Shaping a minibinder against a fungal thioesterase domain

The target is a thioesterase domain-containing protein from an unclassified Peniophora fungus, and the chain used here may be just one domain of it. The binder is a 63-residue miniprotein with four strands and a helix.

Target sequence: MSDDSEEPDVPLPPGYAPLEAKERVARLLSIIWYGNDQGFALPVAKRISVTDVTIEEKKDAPGKTETTLVCELDVQKDMVNAYDSLHGGASAYLVDVCSSLALAAAGKLNSVSQALNVVYHAPAPLGSHLRIMNWTITVGSRVMSTRTEIWDATGGRLVATGIHIKMEPSAAKL

Starting binder sequence: MKYKVKVWRDSEQIIVLIRPIGDKSGSFLLVFFDKKTKKIFINKYGNFEITEEVIKLIKEAIK

A model of the two together, with the target as the first chain:
């Protein structure tokens, strides 16, 4: 019976956003979690919880919106460096994945990274609860940019900031 | 060969996921169709082979 091999449903994230935007976030999560069982850092990705998605018009730019998306997870052993603090590479990975979820909410589910810039401000020890805040900066037809802040909510500290530039991939011909 | 096809549709795009039935390698195809521009984007995972049957499945799904 094909039901035995079906992927679990991914819940819609809470927040102030249209249903379609929340469905896009859940859709990208489903692709990340269940699309490729050999994916990079899949156990880390599966622990990411999207706890808020908000889409609001920018105050000083009528007709333009900003998407805010919050991810949360705890720092576990598979994410730490030799000193049991959040690995800088894991931070970069979280910026990459979580900012992409914000772009999905904004309608851009398929894109390729062009630049990923991360600045490290403080360590986050093993066991810390992370709160990862993502904002869309530009959502153009071909180029998208986001910013990210990783907070150690347990310690009350900014751990890392990131800028992620993504682009529309090459179109295919059938 | 037999395929499992999953399609998501919203106001702006159609997304098609195609998996070979019985393929334990985990290969699949993920296709995005932009309704406004009519552009098609294809992401191939693993050793997924894009045959004429697969192309037909994509065309039917994005109609």
């Amino acid at each position: 019976m094909s039901d035995d091999s079906e992927e679990p449903d991914v819940p819609l994230p809470p927040g102030y956003a249209p249903l379609e935007a929340k469905e896009r976030v859940a859709r990208l999560l489903s692709i990340i979690w269940y699309g490729n069982d050999q994916g990079f850092a899949l156990p880390v990705a599966k622990r990411i919880s999207v706890t808020d998605v908000t889409i609001e018009e920018k105050k000083d730019a009528p007709g333009k919106t900003e998407t805010t998306l919050v991810c949360e997870l705890d720092v576990q052993k598979d994410m730490v460096n030799a000193y049991d603090s959040l690995h800088g590479g894991a931070s970069a990975y979280l910026v990459d994945v979580c900012s992409s979820l914000a772009l999905a909410a904004a309608g851009k589910l398929n894109s390729v990274s062009q630049a990923l810039n991360v600045v490290y401000h403080a360590p986050a020890p093993l066991g810390s609860h992370l709160r990862i805040m993502n904002w869309t900066i530009t959502v153009g037809s071909r180029v998208m940019s986001t910013r990210t802040e990783i907070w150690d909510a347990t310690g009350g500290r900014l751990v890392a900031t990131g800028i992620h530039i993504k682009m529309e991939p090459s179109a295919a011909k059938l | 060969m037999k395929y499992k096809v999953k399609v998501w549709r919203d106001s702006e795009q159609i997304i098609v996921l195609i998996r070979p039935i019985g393929d334990k390698s985990g290969s699949f195809l993920l296709v995005f169709f932009d309704k406004k521009t009519k552009k098609i984007f294809i992401n191939k995972y693993g050793n997924f082979e894009i045959t004429e049957e697969v192309i037909k499945l994509i065309k039917e799904a994005i109609k």

The site combines a helical stretch of the target, bearing Glu20, Arg24, Arg27 and Ile31, with loops around Asn36 and Leu109 and a tail running from Glu168 to Leu174. The binder's strands lie across the helix and loops, and its fourth strand follows the tail. Every structure and outcome here is a computer prediction of binding, not a measurement. Each step makes substitutions in the best design so far and is compared with it.

When Lys6Arg and Ile55Lys are introduced into the starting binder, predicted binding improves. Neither original residue has a steady target contact. Arg6, on the first strand, now rests against the target's Glu7 and forms a salt bridge with it, while Lys55, on the helix, only grazes the target's Leu174. The binder's Asp10 loses its salt bridge to the target's Arg27. The new charge pair is a plausible source of the gain, though the two substitutions cannot be separated. Both are carried forward.

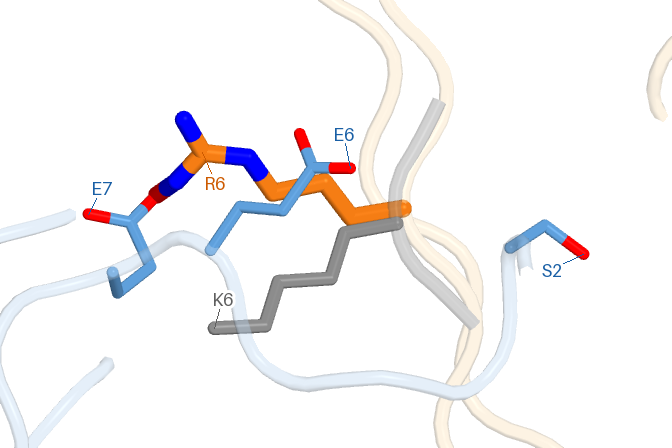
Lys6Arg beside the target's Ser2, Glu6 and Glu7, with the old side chain in gray, the new one in orange and target residues in blue. These views use one predicted model apiece and draw its polar contacts as dashes; only those that persist from model to model count as bonds in the text.

After Val7Phe and Phe41Arg, the binder likely binds far more loosely, and no reliable complex emerges. Val7, on the first strand, has no steady target contact, but Phe41, on the fourth, lies along the target's Glu168, Pro169, Ser170 and Ala171. Trading that broad ring for a flexible, charged chain may undo the fit, although a bulky Phe7 could also disturb the binder's fold. Neither is kept.

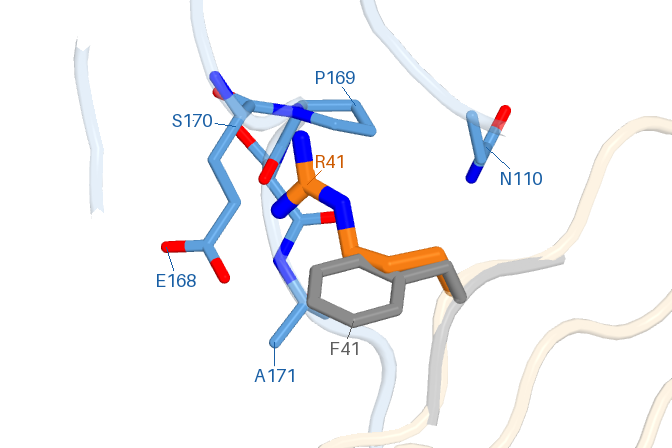
Phe41Arg, laid onto the earlier design's pose, with the target's Asn110 and Glu168 to Ala171.

Following Phe28Ile and Leu30Phe, both on the third strand, the modelled complex is less stable. Phe28 covers the target's Gly35 and Asn36, whereas Ile28 hardly reaches Gly35. Phe30 keeps the contact Leu30 has with the target's Ile31 and adds Gly35. However, the binder's Arg19 loses its hydrogen bonds to the target backbone at Tyr34 and Gly35, and its Phe32 leaves the target's Leu109. Moving the ring along the strand seems to unsettle its neighbours, and the pair is dropped.

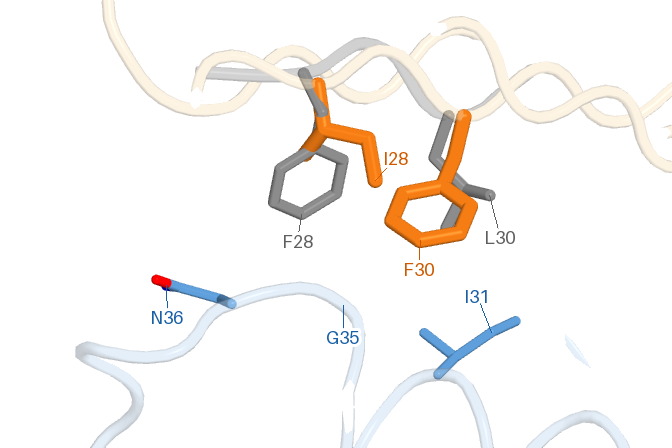
Phe28Ile and Leu30Phe with the target's Ile31, Gly35 and Asn36.

Carrying Glu12Pro and Ile42Phe, the binder is predicted to be severely impaired, with no dependable placement on the target. Glu12, in a loop, forms a salt bridge with the target's Arg24, and Ile42, on the fourth strand, sits against the target's Ala172. Proline removes the charge and constrains the loop, while phenylalanine may crowd the tail. Either could be responsible, and both are discarded.

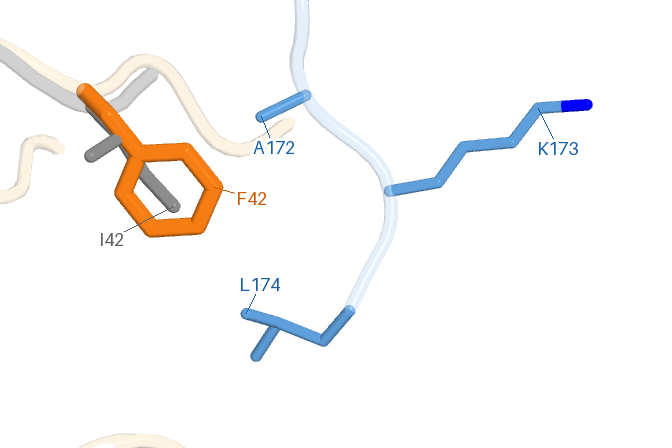
Ile42Phe, laid onto the earlier design's pose, with the target's Ala172, Lys173 and Leu174.

If Arg6Tyr and Leu30Lys were made, binding would probably be badly compromised, as the variant finds no convincing pose. Tyrosine cannot replace the salt bridge from Arg6 to the target's Glu7. Lysine puts a charge where Leu30 meets the target's Ile31, and burying a charge against a hydrocarbon side chain is usually costly. The best design so far stands.

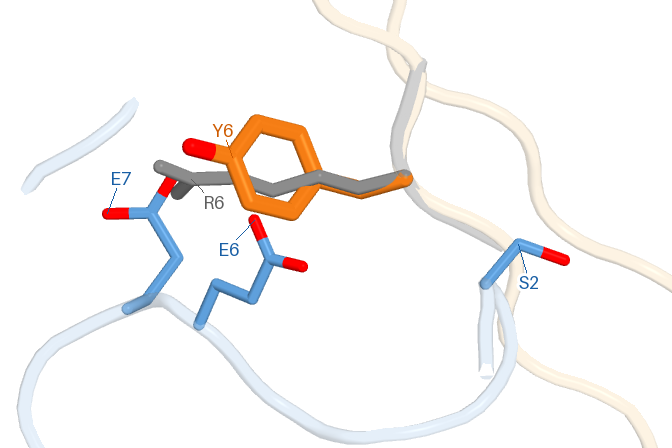
Arg6Tyr, laid onto the earlier design's pose, with the target's Ser2, Glu6 and Glu7.

Incorporating Arg9Ile and Phe41Lys is expected to reduce affinity sharply, and the modelled arrangement is unreliable. Arg9, on the first strand, has no steady target contact to lose, whereas Phe41 again gives up its place on the tail. With Phe41Arg, this suggests that the target's nearby Glu168 is not enough to make a positive charge welcome here. The pair is set aside.

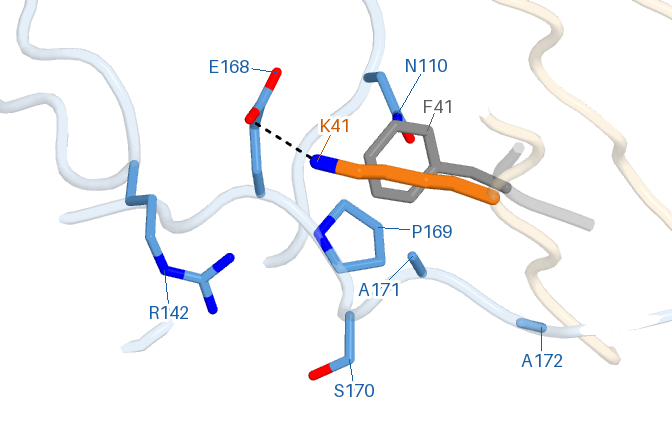
Phe41Lys with the target's Asn110, Arg142 and Glu168 to Ala172.

When Phe28Leu and Ile42Met are introduced, predicted binding weakens. Leu28 still meets the target's Gly35 but, like Ile28, misses Asn36. Met42 keeps the target's Ala172 and extends to Leu174, against which the binder's Lys55 now settles too. Extra contacts therefore need not mean a better design. Both variants lacking Phe28 fare worse, hinting that the ring's reach matters, and these substitutions are not retained.

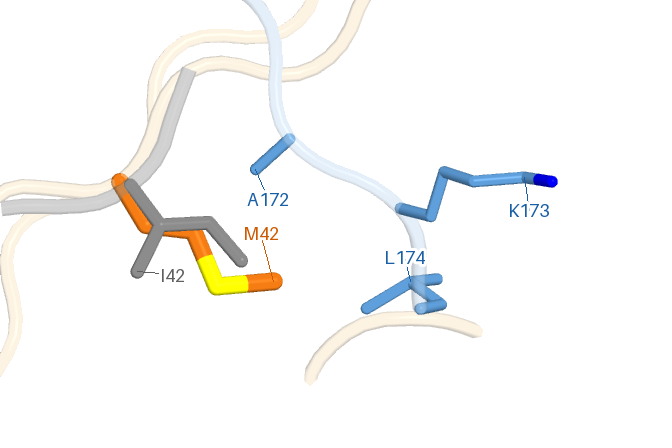
Ile42Met with the target's Ala172, Lys173 and Leu174.

After Arg6Lys and Val7Thr, the binder likely binds about as before. Lys6 keeps the salt bridge to the target's Glu7, though without arginine's close packing, and Thr7, like valine, makes no steady contact. The binder's Ile15 gains contact with the target's Arg27. Either positive residue appears workable at position 6, which cautions against crediting the first step to arginine alone. The best design so far is unchanged.

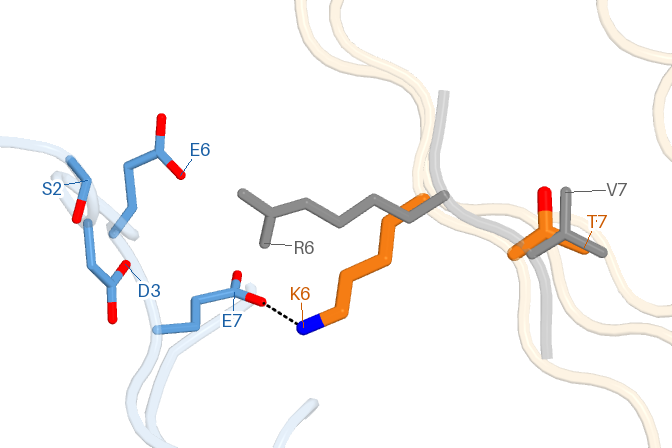
Arg6Lys and Val7Thr with the target's Ser2, Asp3, Glu6 and Glu7.

Following Arg6Lys and Ile15Lys, the complex is predicted to be far less stable and has no trustworthy pose. Lys6 was tolerated in the previous step, so suspicion falls on Lys15. Ile15, on the second strand, only brushes the target's Arg27 and Leu109, but a lysine there would bring a positive charge near both another positive charge and a nonpolar side chain. The variant is dropped.

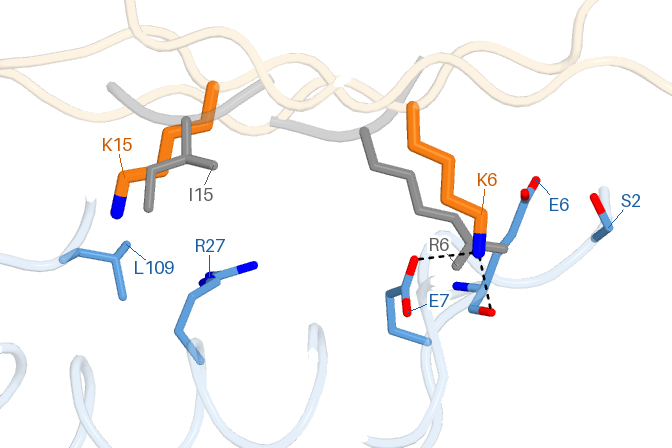
Arg6Lys and Ile15Lys with the target's Glu6, Glu7, Arg27 and Leu109.

Carrying Ile15Lys and Ile40Val, the binder is greatly impaired in predicted binding, again without a credible complex. Ile40, on the fourth strand, forms a backbone-to-backbone hydrogen bond with the target's Ala172 and leans on Leu174. Valine could in principle keep that bond while offering slightly less surface, so Lys15 is the likelier cause. Neither is carried forward.

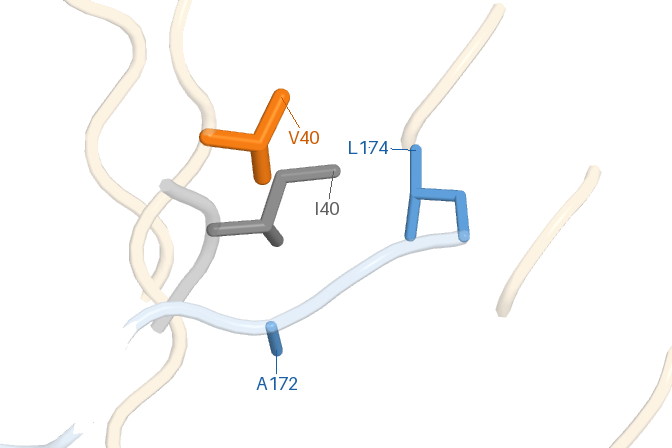
Ile40Val with the target's Ala172 and Leu174.

If Ile15Pro and Phe32Tyr were made, binding would probably suffer heavily, and the binder's position becomes uncertain. Proline lacks the backbone NH used in strand pairing, so it may damage the binder's sheet. Phe32, on the third strand, rests on the target's Leu109 and Asn110, where an added hydroxyl might lack room or a partner. The pair is rejected without separating these explanations.

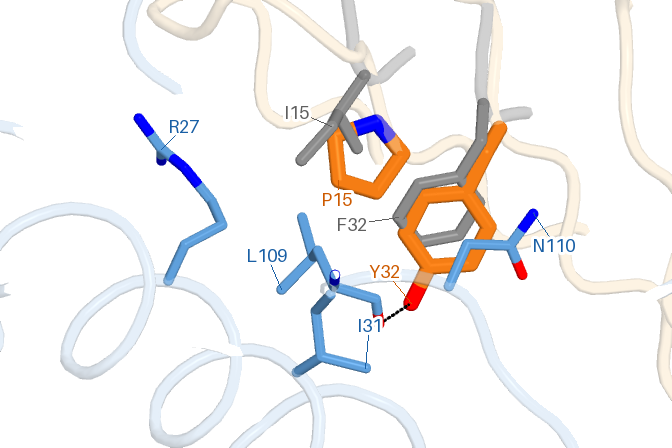
Ile15Pro and Phe32Tyr with the target's Arg27, Ile31, Leu109 and Asn110.

Incorporating Ile40Thr and Phe41Tyr is expected to lower affinity. Thr40 retains the backbone bond to the target's Ala172 and the contact with Leu174. Tyr41 keeps the ring's contacts along the tail and adds a hydrogen bond to the target's Glu168. Elsewhere the changes are mixed: the binder's Asp10 regains the target's Arg27, for example, while its Arg19 loses the bond to the target's Tyr34. The contacts do not clearly explain the decline, though both new residues are more polar and may be costlier to strip of water. Neither is kept.

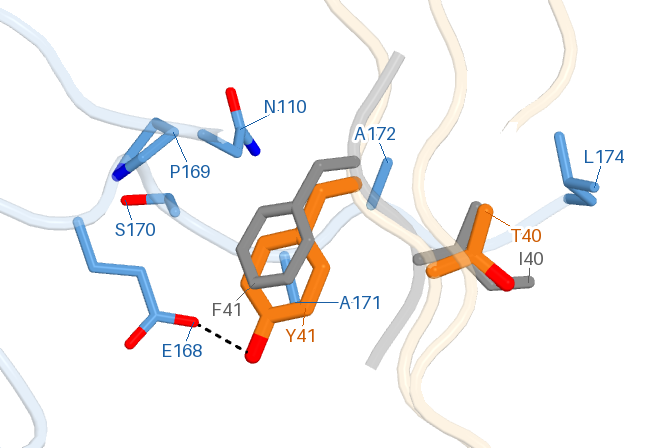
Ile40Thr and Phe41Tyr with the target's Asn110, Glu168 to Ala172, and Leu174.

When Arg6Asp and Phe41Gln are introduced, modelled binding is weakened. Asp6 loses the salt bridge to the target's similarly charged Glu7 and has no steady contact. Gln41 hydrogen-bonds to the target's Asn110, Glu168 and the backbone of Pro169, but its packing shrinks to Pro169 alone. The binder's Arg19 also loses its bond to the target's Gly35. The new hydrogen bonds apparently fail to repay the combined losses, and the variant is discarded.

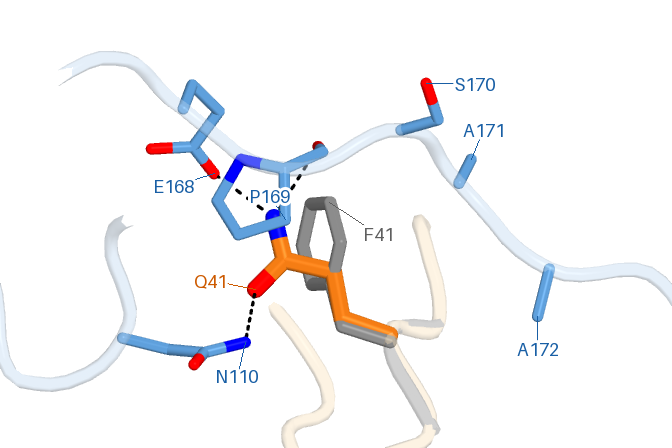
Phe41Gln with the target's Asn110 and Glu168 to Ala172.

After Glu12Asp and Phe41Met, the binder likely binds much more loosely, with no well-defined pose. Aspartate keeps the charge of Glu12 but may be too short to reach the target's Arg24. Methionine is nonpolar but lacks the flat, rigid face that Phe41 presents to the tail. Either chemically modest change could matter, and both are left behind.

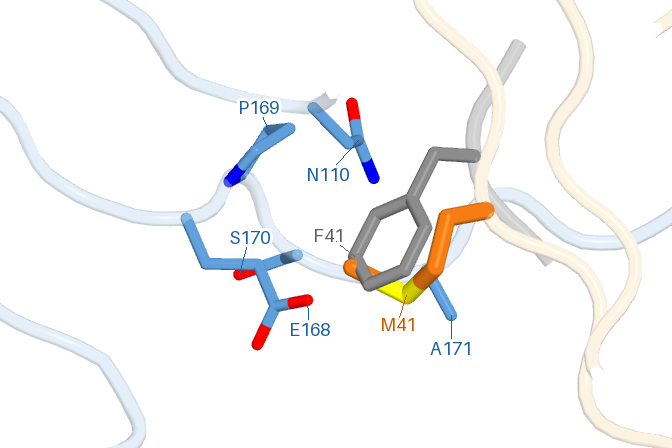
Phe41Met with the target's Asn110 and Glu168 to Ala171.

Following Val7Leu and Arg19Lys, the predicted complex is far more stable. Leu7, like valine, has no steady target contact. On the second strand, Arg19 bonds to the target backbone at Tyr34 and Gly35, whereas Lys19 forms a salt bridge with the target's Glu7. The binder's Trp8 gains the target's Ile31, and its Gln13 and Ile15 settle on the target's Leu109. Meanwhile the binder's Arg6 stops packing against Glu7, though their salt bridge survives, and its Phe28 leaves Gly35. The sheet seems to reseat on the nonpolar patch, perhaps through the new charge pair or through leucine's effect within the binder. Both substitutions are carried forward.

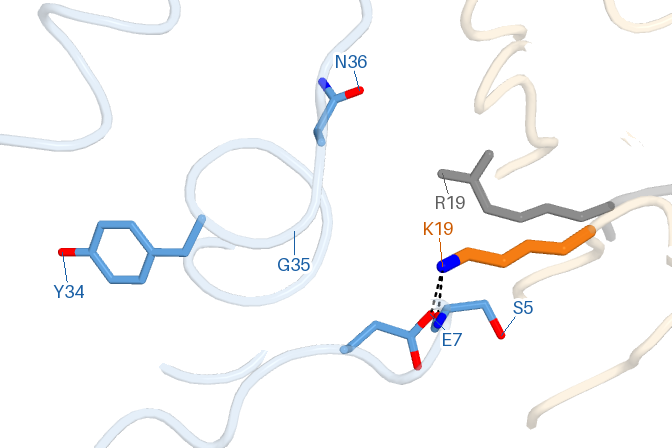
Arg19Lys with the target's Ser5, Glu7, Tyr34, Gly35 and Asn36.

Carrying Ile15Lys and Lys59Arg, the binder is predicted to bind far worse, and no reliable complex forms in the model. Ile15 now sits against the target's Leu109, and Lys59, on the helix, against the target's Leu174. Lys59Arg preserves the charge and a long side chain, whereas Lys15 has accompanied a large loss with every partner tried, making it the stronger suspect. Neither is kept.

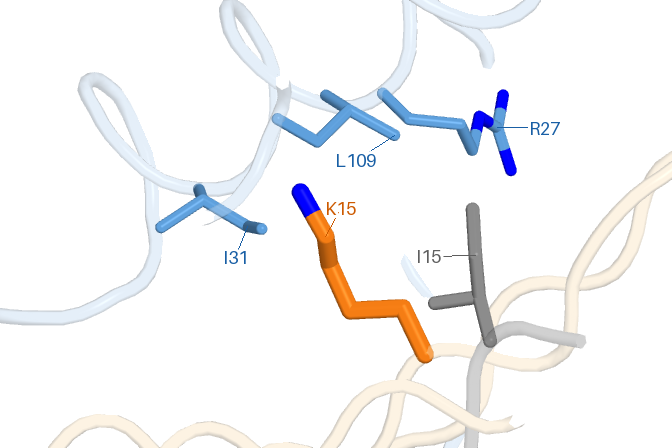
Ile15Lys with the target's Arg27, Ile31 and Leu109.

The best design overall carries Lys6Arg, Val7Leu, Arg19Lys and Ile55Lys. Its interface is modelled with confidence, and its predicted binding is far better than that of the starting binder.

Final binder sequence: MKYKVRLWRDSEQIIVLIKPIGDKSGSFLLVFFDKKTKKIFINKYGNFEITEEVKKLIKEAIK

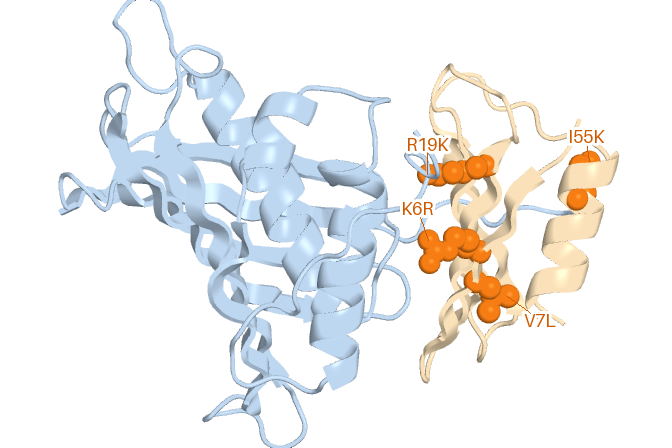
The whole final complex, with the target in pale blue, the binder in pale orange and side chains that differ from the start as orange spheres.

Because every substitution came with a partner, the preferences at individual positions remain inferences. The predictions favor a nonpolar centre, with the binder's Trp8, Phe28 and Leu30 on the target's Ile31, and its Ile15 and Phe32 on the target's Leu109. Along the tail, they favor the binder's Phe41 across the target's Glu168 to Ala171, flanked by isoleucines at 40 and 42, with a backbone bond from position 40 to the target's Ala172. Around this centre they favor complementary charges: the binder's Arg6 (or lysine) and Lys19 facing the target's Glu7, its Asp10 and Glu12 facing the target's Arg24, and its Lys39 facing the target's Glu168.

The same predictions argue against lysine at binder positions 15 and 30, proline at 12 and 15, and smaller side chains at 28. They also discourage replacing Phe41, since every variant that does so fares worse, even those that gain hydrogen bonds.